The starting design is a helical minibinder of 63 residues: SREAWRRTLRKLIRLADRLGVREARRLAQEAYDLVENDPDPDERIVYSLFKRGFGEVYDYEMQ

Its target is a bacterial phage-related protein, or possibly one domain of it: MREWLKGLDLEDRKVIGRDIQTVQFGWPIGMPLVDNIERDIWEVRSKMKNGIGRVLFAMIEGEIVLLHGFVKKTQATPDNDKKLARNRLKEVKGEK

The predicted pose of the binder on its target:
């Protein structure tokens, strides 16, 4: 996740950061910018210079935990990106 | 929910006041008034005002 963010140019990273902080500030109010993809996993979409950045996240103890970022044209969240986010969430929660 | 919107918008209004970001306060107040005065407010309009208002605070802090 951090590597993906570091690979974005500064302008796109700022847009994503703002949208994430907006979601955090207004949680649990996230619609229409936030979709529930599956149990405990949400998606926020940010309009970037060169496409739509899509960030899958969970809310853990009142804080946003970023799971996976990608840029894809499909309307639905691709199964592979869901799997990556699911595995990341398991890692974050599994060390309990 | 209307209660969740009121709580969030009050929080934004207080933040905007504390930082002196007048446009953020104006936008947040407009959204708050819509939630309070309209029995069935259009949540997309309320969210648009909220997002713009929070964006003003965010941009101010990032300068």
């Amino acid at each position: 996740m951090r590597e993906w963010l570091k690979g974005l140019d500064l302008e796109d990273r700022k847009v994503i950061g703002r949208d994430i902080q907006t979601v955090q500030f207004g949680w649990p109010i996230g619609m229409p910018l936030v979709d529930n993809i599956e149990r405990d996993i949400w998606e926020v979409r940010s309009k970037m210079k060169n496409g739509i950045g899509r960030v899958l996240f969970a809310m853990i103890e009142g804080e946003i935990v970023l799971l996976h970022g990608f840029v894809k044209k499909t309307q639905a969240t691709p199964d592979n990106d869901k799997k990556l986010a699911r595995n990341r969430l398991k890692e974050v929660k599994g060390e309990k | 929910s209307r209660e969740a919107w009121r709580r969030t918008l009050r929080k934004l209004i207080r933040l905007a006041d504390r930082l002196g970001v007048r446009e953020a306060r104006r936008l947040a107040q407009e959204a708050y008034d819509l939630v309070e005065n309209d029995p069935d407010p259009d949540e997309r309009i309320v969210y648009s005002l909220f997002k713009r208002g929070f964006g003003e605070v965010y941009d101010y802090e990032m300068q």

The binder's first helix rests on target Phe25 and Ile29. Its third helix runs along the target's helical stretch from Gly17 to Gly26 and reaches the loop residues Pro32 and Leu33. All structures and binding effects described here come from computation, not experiment.

Design 1 changes tyrosine 32 to leucine, tyrosine 47 to phenylalanine and phenylalanine 54 to proline. Binder Tyr32 has no steady contact, Tyr47 touches target Pro32 and Leu33, and Phe54 meets target Gln21, Thr22 and Phe25. If built, would it outbind the starting design?

Prediction: Probably not; it would fall far short. No reliable pose emerges. Proline may disrupt the third helix, though its effect is not isolated.

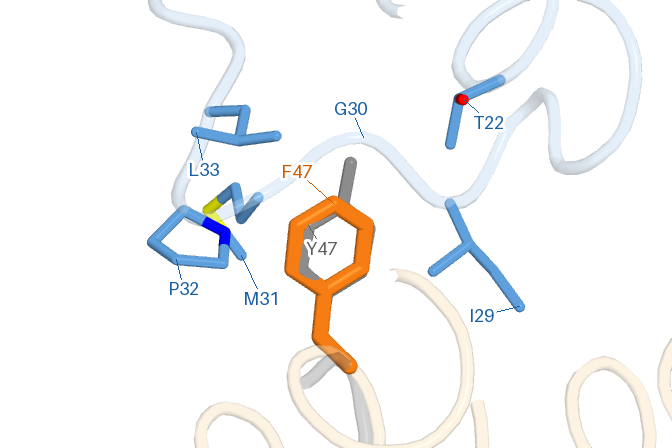
Tyrosine 47 to phenylalanine, overlaid on the earlier pose near target Pro32 and Leu33, with the old side chain gray, the new orange and target residues blue. These views use one predicted model apiece and draw its polar contacts as dashes; the text follows the consensus of the predictions, so the two can differ.

Design 2 changes lysine 11 to alanine, phenylalanine 50 to lysine and phenylalanine 54 to tryptophan. All three originals touch target Phe25, and binder Lys11 hydrogen-bonds to its backbone. How should it rank against the start?

Prediction: Far below, with no dependable placement. Losing a hydrogen bond and pushing a charge into a nonpolar contact could both hurt.

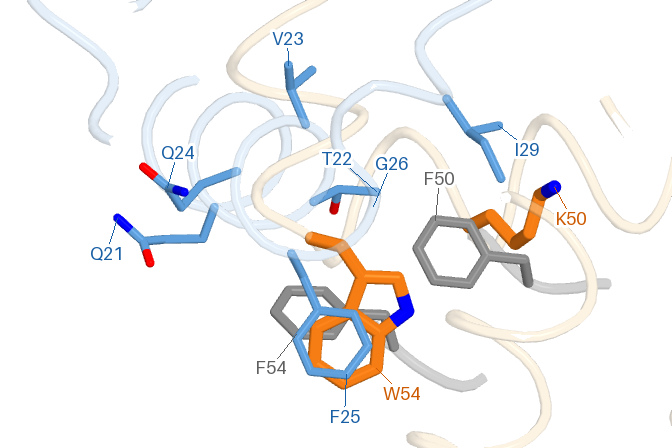
Phenylalanine 54 to tryptophan and phenylalanine 50 to lysine, overlaid on the earlier pose near target Thr22 and Phe25.

Design 3 changes threonine 8 to methionine, tyrosine 47 to methionine and phenylalanine 50 to asparagine. Binder Thr8 touches target Phe25, Tyr47 the target loop, and Phe50 target Thr22, Phe25 and Gly26. Can these substitutions be regarded as beneficial?

Prediction: No, they are highly detrimental. The pose becomes uncertain, plausibly because two aromatic rings leave the interface together.

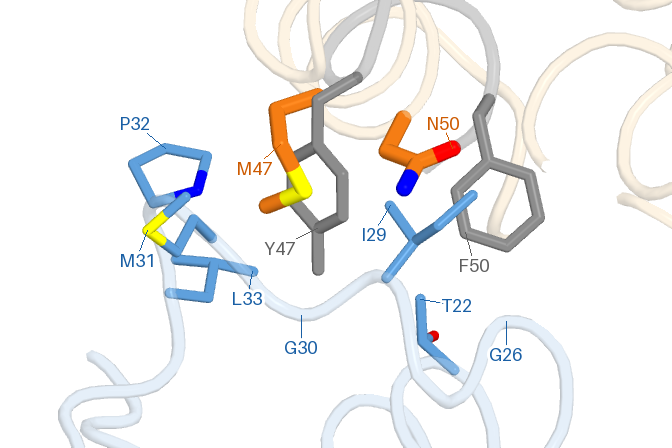
Phenylalanine 50 to asparagine and tyrosine 47 to methionine, overlaid on the earlier pose near target Thr22 and Pro32.

Design 4 changes tryptophan 5 to valine, arginine 44 to tyrosine, phenylalanine 50 to serine and lysine 51 to histidine. Binder Trp5 touches target Ile29, Arg44 has no steady partner, Phe50 lies against target Phe25, and Lys51 forms a salt bridge with target Asp19. Would this be a step backward?

Prediction: Yes, binding worsens greatly. No clear complex forms. Smaller residues at 5 and 50 probably sacrifice packing, and mostly neutral histidine is a poor replacement for lysine's charge.

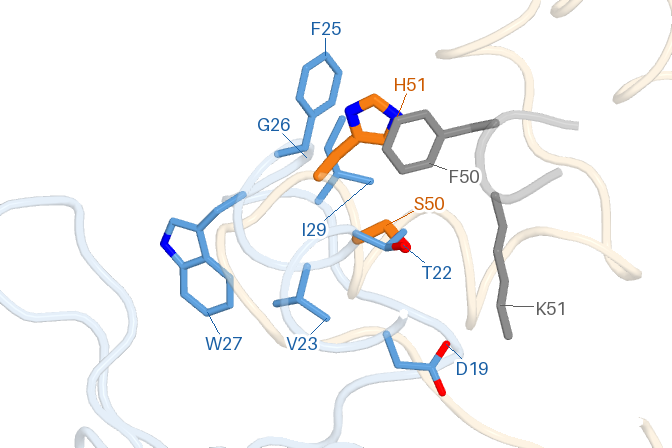
Phenylalanine 50 to serine and lysine 51 to histidine, overlaid on the earlier pose near target Asp19 and Phe25.

Design 5 changes alanine 4 to leucine, tyrosine 32 to leucine, tyrosine 47 to phenylalanine and phenylalanine 54 to isoleucine. Binder Ala4 touches target Ile29, Tyr32 nothing steadily, Tyr47 the target loop, and Phe54 target Gln21, Thr22 and Phe25. Is binding tighter, looser or the same?

Prediction: About the same, so the start remains the current lead. Binder Leu4 adds target Pro28, Phe47 adds target Thr22 and Gly30, and Ile54 keeps the old ring's partners, while binder Leu15 loses target Phe25. The substitutions at 32 and 47 recur from design 1, which points to proline as the likely problem there.

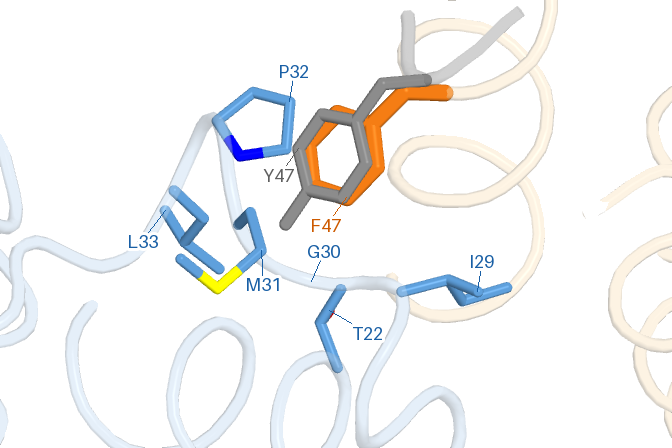
Tyrosine 47 to phenylalanine beside target Thr22, Gly30, Pro32 and Leu33.

Design 6 changes threonine 8 to isoleucine, lysine 11 to arginine, lysine 51 to arginine and phenylalanine 54 to isoleucine. Binder Thr8, Lys11 and Phe54 touch target Phe25, while Lys51 pairs with target Asp19. If built, would it beat the current lead?

Prediction: Most likely, yes. Binder Ile8 covers target Phe25, Gly26 and Ile29. Both arginines preserve the lysines' interactions, and Ile54 retains its predecessor's contacts. Binder Arg51 and Tyr47 gain target Thr22, although Leu15 draws away from target Phe25. Broader packing may explain the gain, but no single substitution can be credited. All four carry forward in the new lead.

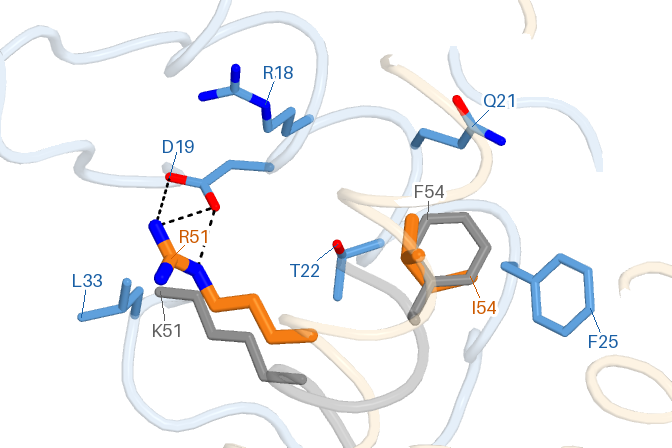
Phenylalanine 54 to isoleucine and lysine 51 to arginine beside target Asp19, Thr22 and Phe25.

Design 7 changes alanine 4 to tryptophan, arginine 11 to tyrosine and phenylalanine 50 to threonine. Binder Ala4 grazes target Ile29, Arg11 hydrogen-bonds to the backbone of target Phe25, and Phe50 lies against that same residue. Where should it rank against the current lead?

Prediction: Far below. Its placement is unresolved, perhaps because the ring at 50 and the arginine's hydrogen bond are both given up.

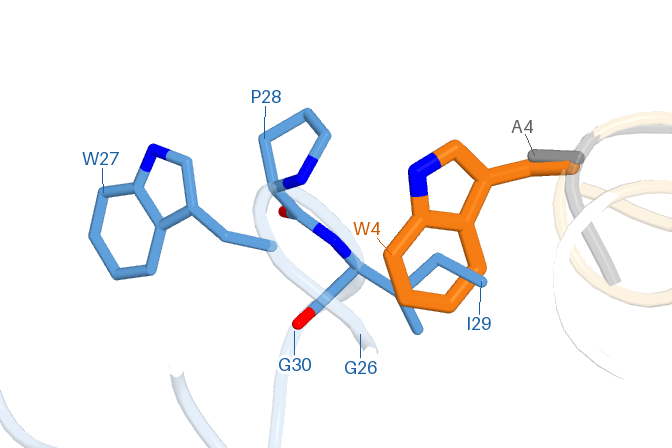
Alanine 4 to tryptophan, overlaid on the earlier pose near target Pro28 and Ile29.

Design 8 changes tryptophan 5 to leucine, leucine 12 to tyrosine and isoleucine 54 to leucine. Binder Trp5 rests on target Ile29, and Leu12 and Ile54 on target Phe25. Does this help engage the target?

Prediction: No, it does considerable harm. There are no trustworthy contacts to explain why, though tyrosine might crowd target Phe25.

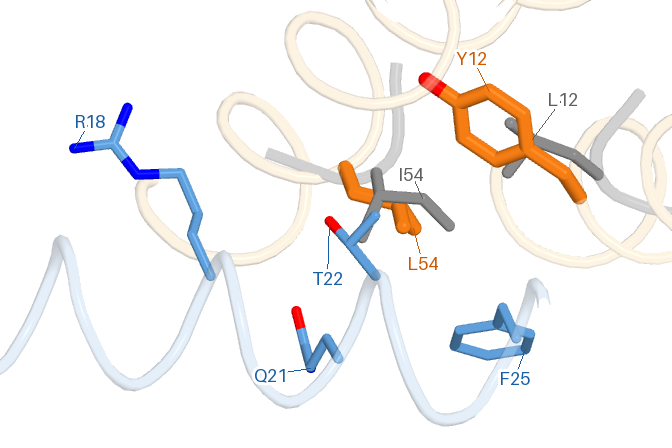
Isoleucine 54 to leucine and leucine 12 to tyrosine beside target Gln21, Thr22 and Phe25.

Design 9 changes isoleucine 8 to valine, leucine 12 to glutamine, tyrosine 47 to leucine and tyrosine 58 to valine. Binder Ile8 and Leu12 touch target Phe25, Tyr47 meets target Thr22, Met31 and Pro32, and Tyr58 covers target Gly17, Arg18 and Gln21. Would the binder lose ground?

Prediction: Yes, a great deal. It finds no settled position, probably because nonpolar surface is trimmed across both contacting helices.

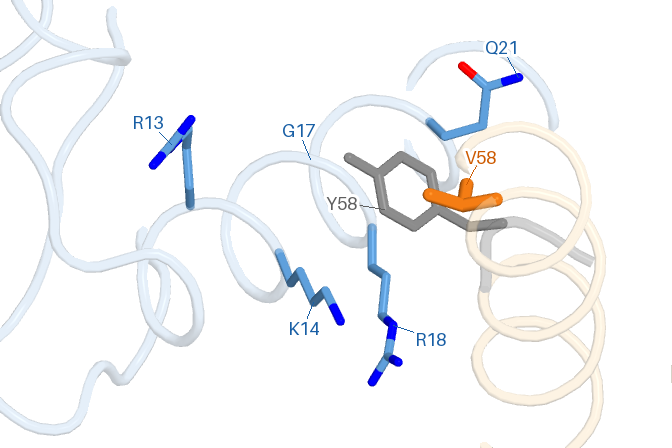
Tyrosine 58 to valine beside target Gly17, Arg18 and Gln21.

Design 10 changes leucine 15 to isoleucine, arginine 51 to histidine and isoleucine 54 to leucine. Binder Leu15 only brushes target Phe25, Ile54 sits against it, and Arg51 pairs with target Asp19. What is the verdict: tighter, looser or the same?

Prediction: Much looser, without a credible pose. Losing the charge at 51 is a likely cause, although the altered branching at 15 and 54 may matter too.

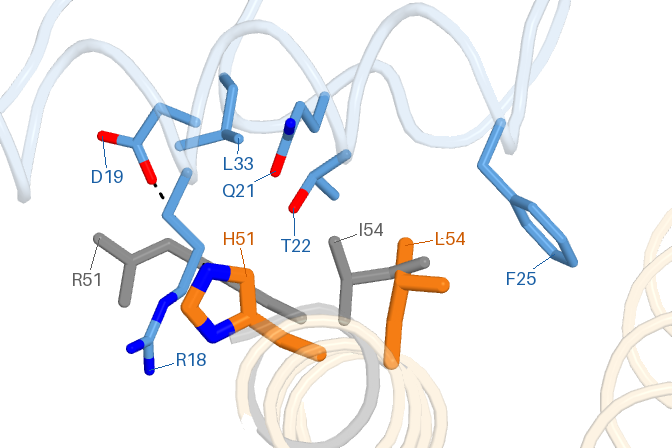
Isoleucine 54 to leucine and arginine 51 to histidine beside target Asp19, Thr22 and Phe25.

Design 11 changes leucine 12 to glutamate, phenylalanine 50 to tryptophan and arginine 51 to histidine. Binder Leu12 and Phe50 contact target Phe25, and Arg51 bridges to target Asp19. Once made, would it outbind the current lead?

Prediction: Probably not; it would trail badly. No binding mode stands out. A charge beside the target's ring, extra bulk at 50 and a lost salt bridge could each contribute.

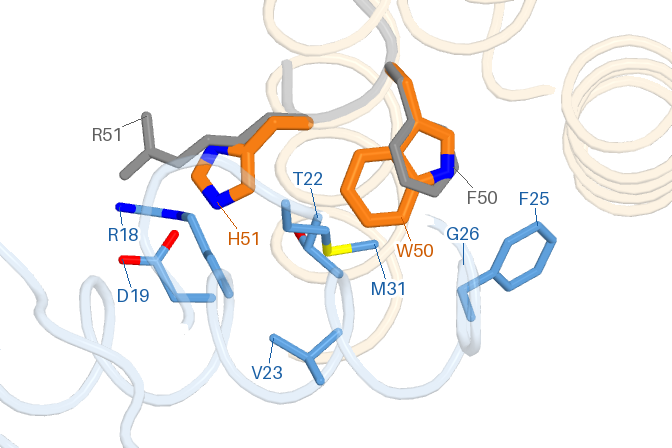
Phenylalanine 50 to tryptophan and arginine 51 to histidine, overlaid on the earlier pose near target Asp19 and Phe25.

Design 12 changes arginine 51 to asparagine, isoleucine 54 to leucine and glycine 55 to tyrosine. Binder Arg51 pairs with target Asp19, Ile54 meets target Gln21, Thr22 and Phe25, and Gly55 skims target Arg18. How does it rank beside the current lead?

Prediction: Far lower, with its docking in doubt. Asparagine cannot form the salt bridge, and tyrosine may not fit where glycine sits.

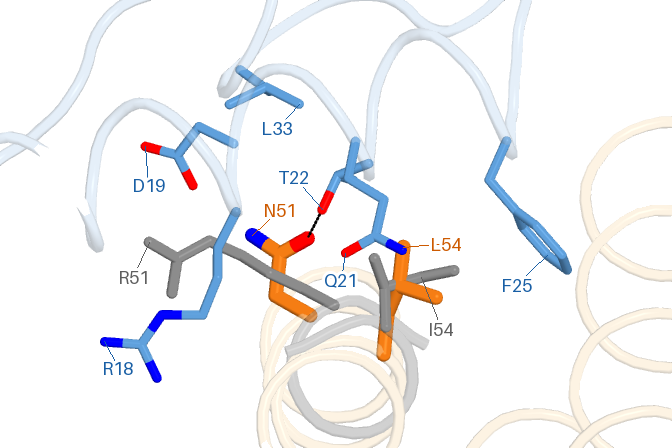
Isoleucine 54 to leucine and arginine 51 to asparagine beside target Arg18, Asp19 and Phe25.

Design 13 changes alanine 4 to leucine, leucine 12 to lysine and isoleucine 54 to valine. Binder Ala4 lightly touches target Ile29, while Leu12 and Ile54 lie against target Phe25. Is this combination beneficial?

Prediction: No, it is strongly detrimental, leaving no convincing pose. Leucine at 4 appears tolerated in design 5, so suspicion falls on the charge at 12 and the smaller residue at 54.

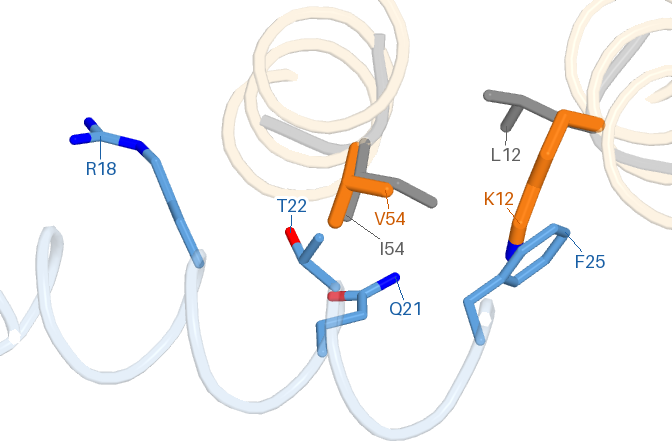
Isoleucine 54 to valine and leucine 12 to lysine, overlaid on the earlier pose near target Gln21 and Phe25.

Design 14 changes isoleucine 8 to threonine, arginine 51 to leucine, aspartate 59 to glutamate and glutamate 61 to proline. Binder Ile8 covers target Phe25, Gly26 and Ile29, Arg51 and Asp59 pair with target Asp19 and Arg18 respectively, and Glu61 grazes target Gln21. Is this a step backward?

Prediction: Yes, a large one. The complex is poorly defined, possibly reflecting reduced packing at 8, lost charge at 51 and a proline in the helix.

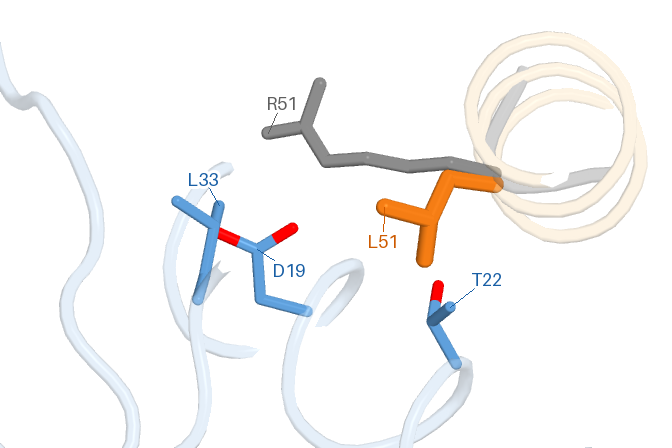
Arginine 51 to leucine, overlaid on the earlier pose near target Asp19, Thr22 and Leu33.

Design 15 changes isoleucine 8 to valine, leucine 12 to aspartate, arginine 51 to alanine and aspartate 59 to glutamine. The first two originals touch target Phe25, and the others bridge to target Asp19 and Arg18. Does binding tighten, loosen or hold?

Prediction: It loosens sharply, and no pose can be trusted. Removing both salt bridges while placing a charge near target Phe25 probably accounts for this.

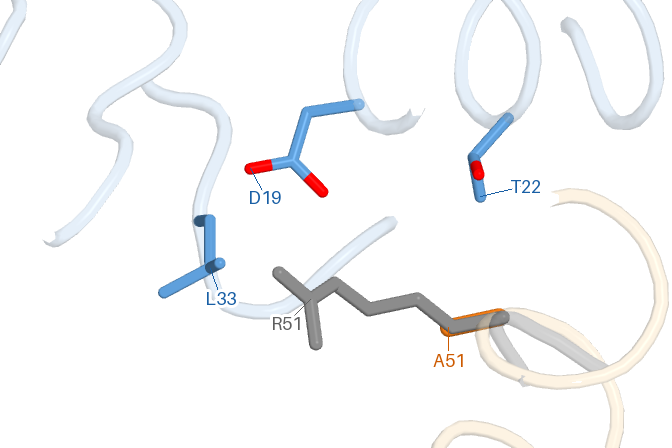
Arginine 51 to alanine, overlaid on the earlier pose near target Asp19, Thr22 and Leu33.

Design 16 changes tryptophan 5 to tyrosine, isoleucine 54 to phenylalanine, tyrosine 58 to glutamine and aspartate 59 to tyrosine. Binder Trp5 touches target Ile29, Ile54 and Tyr58 lie along the target helix, and Asp59 pairs with target Arg18. If built, would it surpass the current lead?

Prediction: Probably not; it would fall short. Binder Tyr5 and Phe54 keep the earlier contacts, and Gln58 hydrogen-bonds to target Gln21 and the Arg18 backbone, but Tyr59 has no steady partner. Binder Leu15 regains target Phe25 while Tyr47 loses target Thr22. The new hydrogen bonds apparently do not repay the lost salt bridge and the ring at 58.

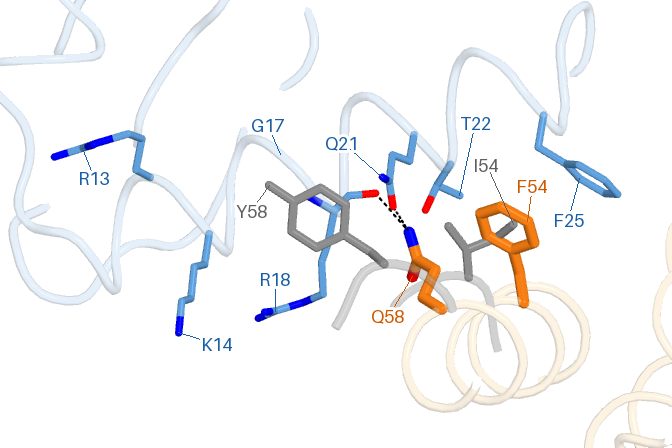
Tyrosine 58 to glutamine and isoleucine 54 to phenylalanine beside target Arg18, Gln21 and Phe25.

Design 17 changes isoleucine 13 to valine, tyrosine 47 to phenylalanine and phenylalanine 50 to tyrosine. Binder Ile13 has no steady contact, Tyr47 touches target Thr22, Met31 and Pro32, and Phe50 meets target Thr22, Phe25 and Gly26. How should it rank against the current lead?

Prediction: Above it, and all three substitutions are kept. Binder Tyr50 hydrogen-bonds to the backbone of target Thr22 and Gly26 while lying against target Thr22, Phe25 and Met31. Binder Phe47 adds target Leu33, and Val13 stays out of steady contact. A hydroxyl that anchors the ring without sacrificing its packing is a plausible reason, though it is not tested alone.

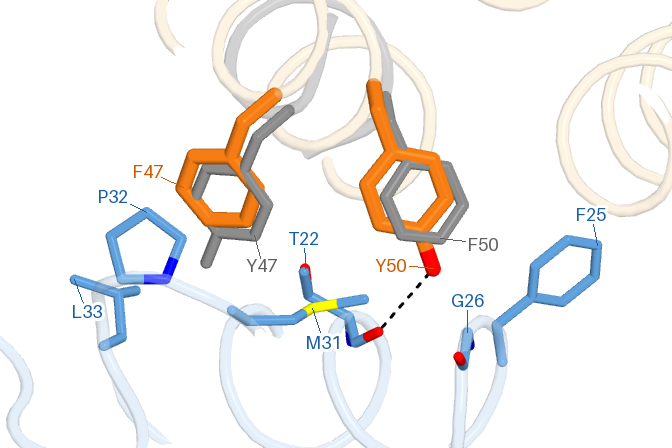
Tyrosine 47 to phenylalanine and phenylalanine 50 to tyrosine beside target Thr22, Gly26, Met31 and Leu33.

Design 17 is the best overall, with a confidently modelled interface and predicted binding far better than the start's: SREAWRRILRRLVRLADRLGVREARRLAQEAYDLVENDPDPDERIVFSLYRRGIGEVYDYEMQ

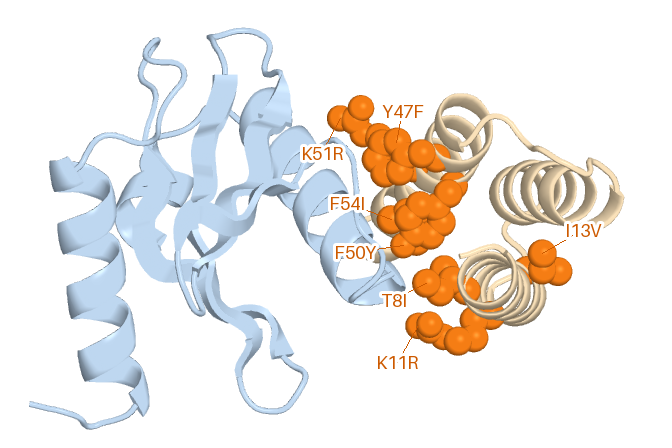
The final complex, with the target pale blue, the binder pale orange and side chains that differ from the start as orange spheres.

Against this target, the predictions favor nonpolar packing around target Phe25 and Ile29, supplied by binder Ala4, Trp5, Ile8, Leu12 and Ile54, with Arg11 hydrogen-bonding to the backbone of target Phe25. They also favor three rings on the binder's third helix: Phe47 against the target loop from Met31 to Leu33, Tyr50 reaching the backbone of target Thr22 and Gly26, and Tyr58 over target Gly17, Arg18 and Gln21. Complementary charges complete the interface, with binder Arg51 facing target Asp19 and binder Asp59 facing target Arg18.

The predictions disfavor charged, polar or bulkier replacements for binder Leu12, and small polar residues, lysine or tryptophan at 50. They also disfavor losing the positive charge at 51, the ring at 47 or 58, or the aspartate at 59, and placing proline in the third helix. At 54, isoleucine and phenylalanine both appear workable, whereas every design with leucine there fares poorly. Because the substitutions always come in groups, these are patterns across designs, and the cost of any one substitution remains an inference.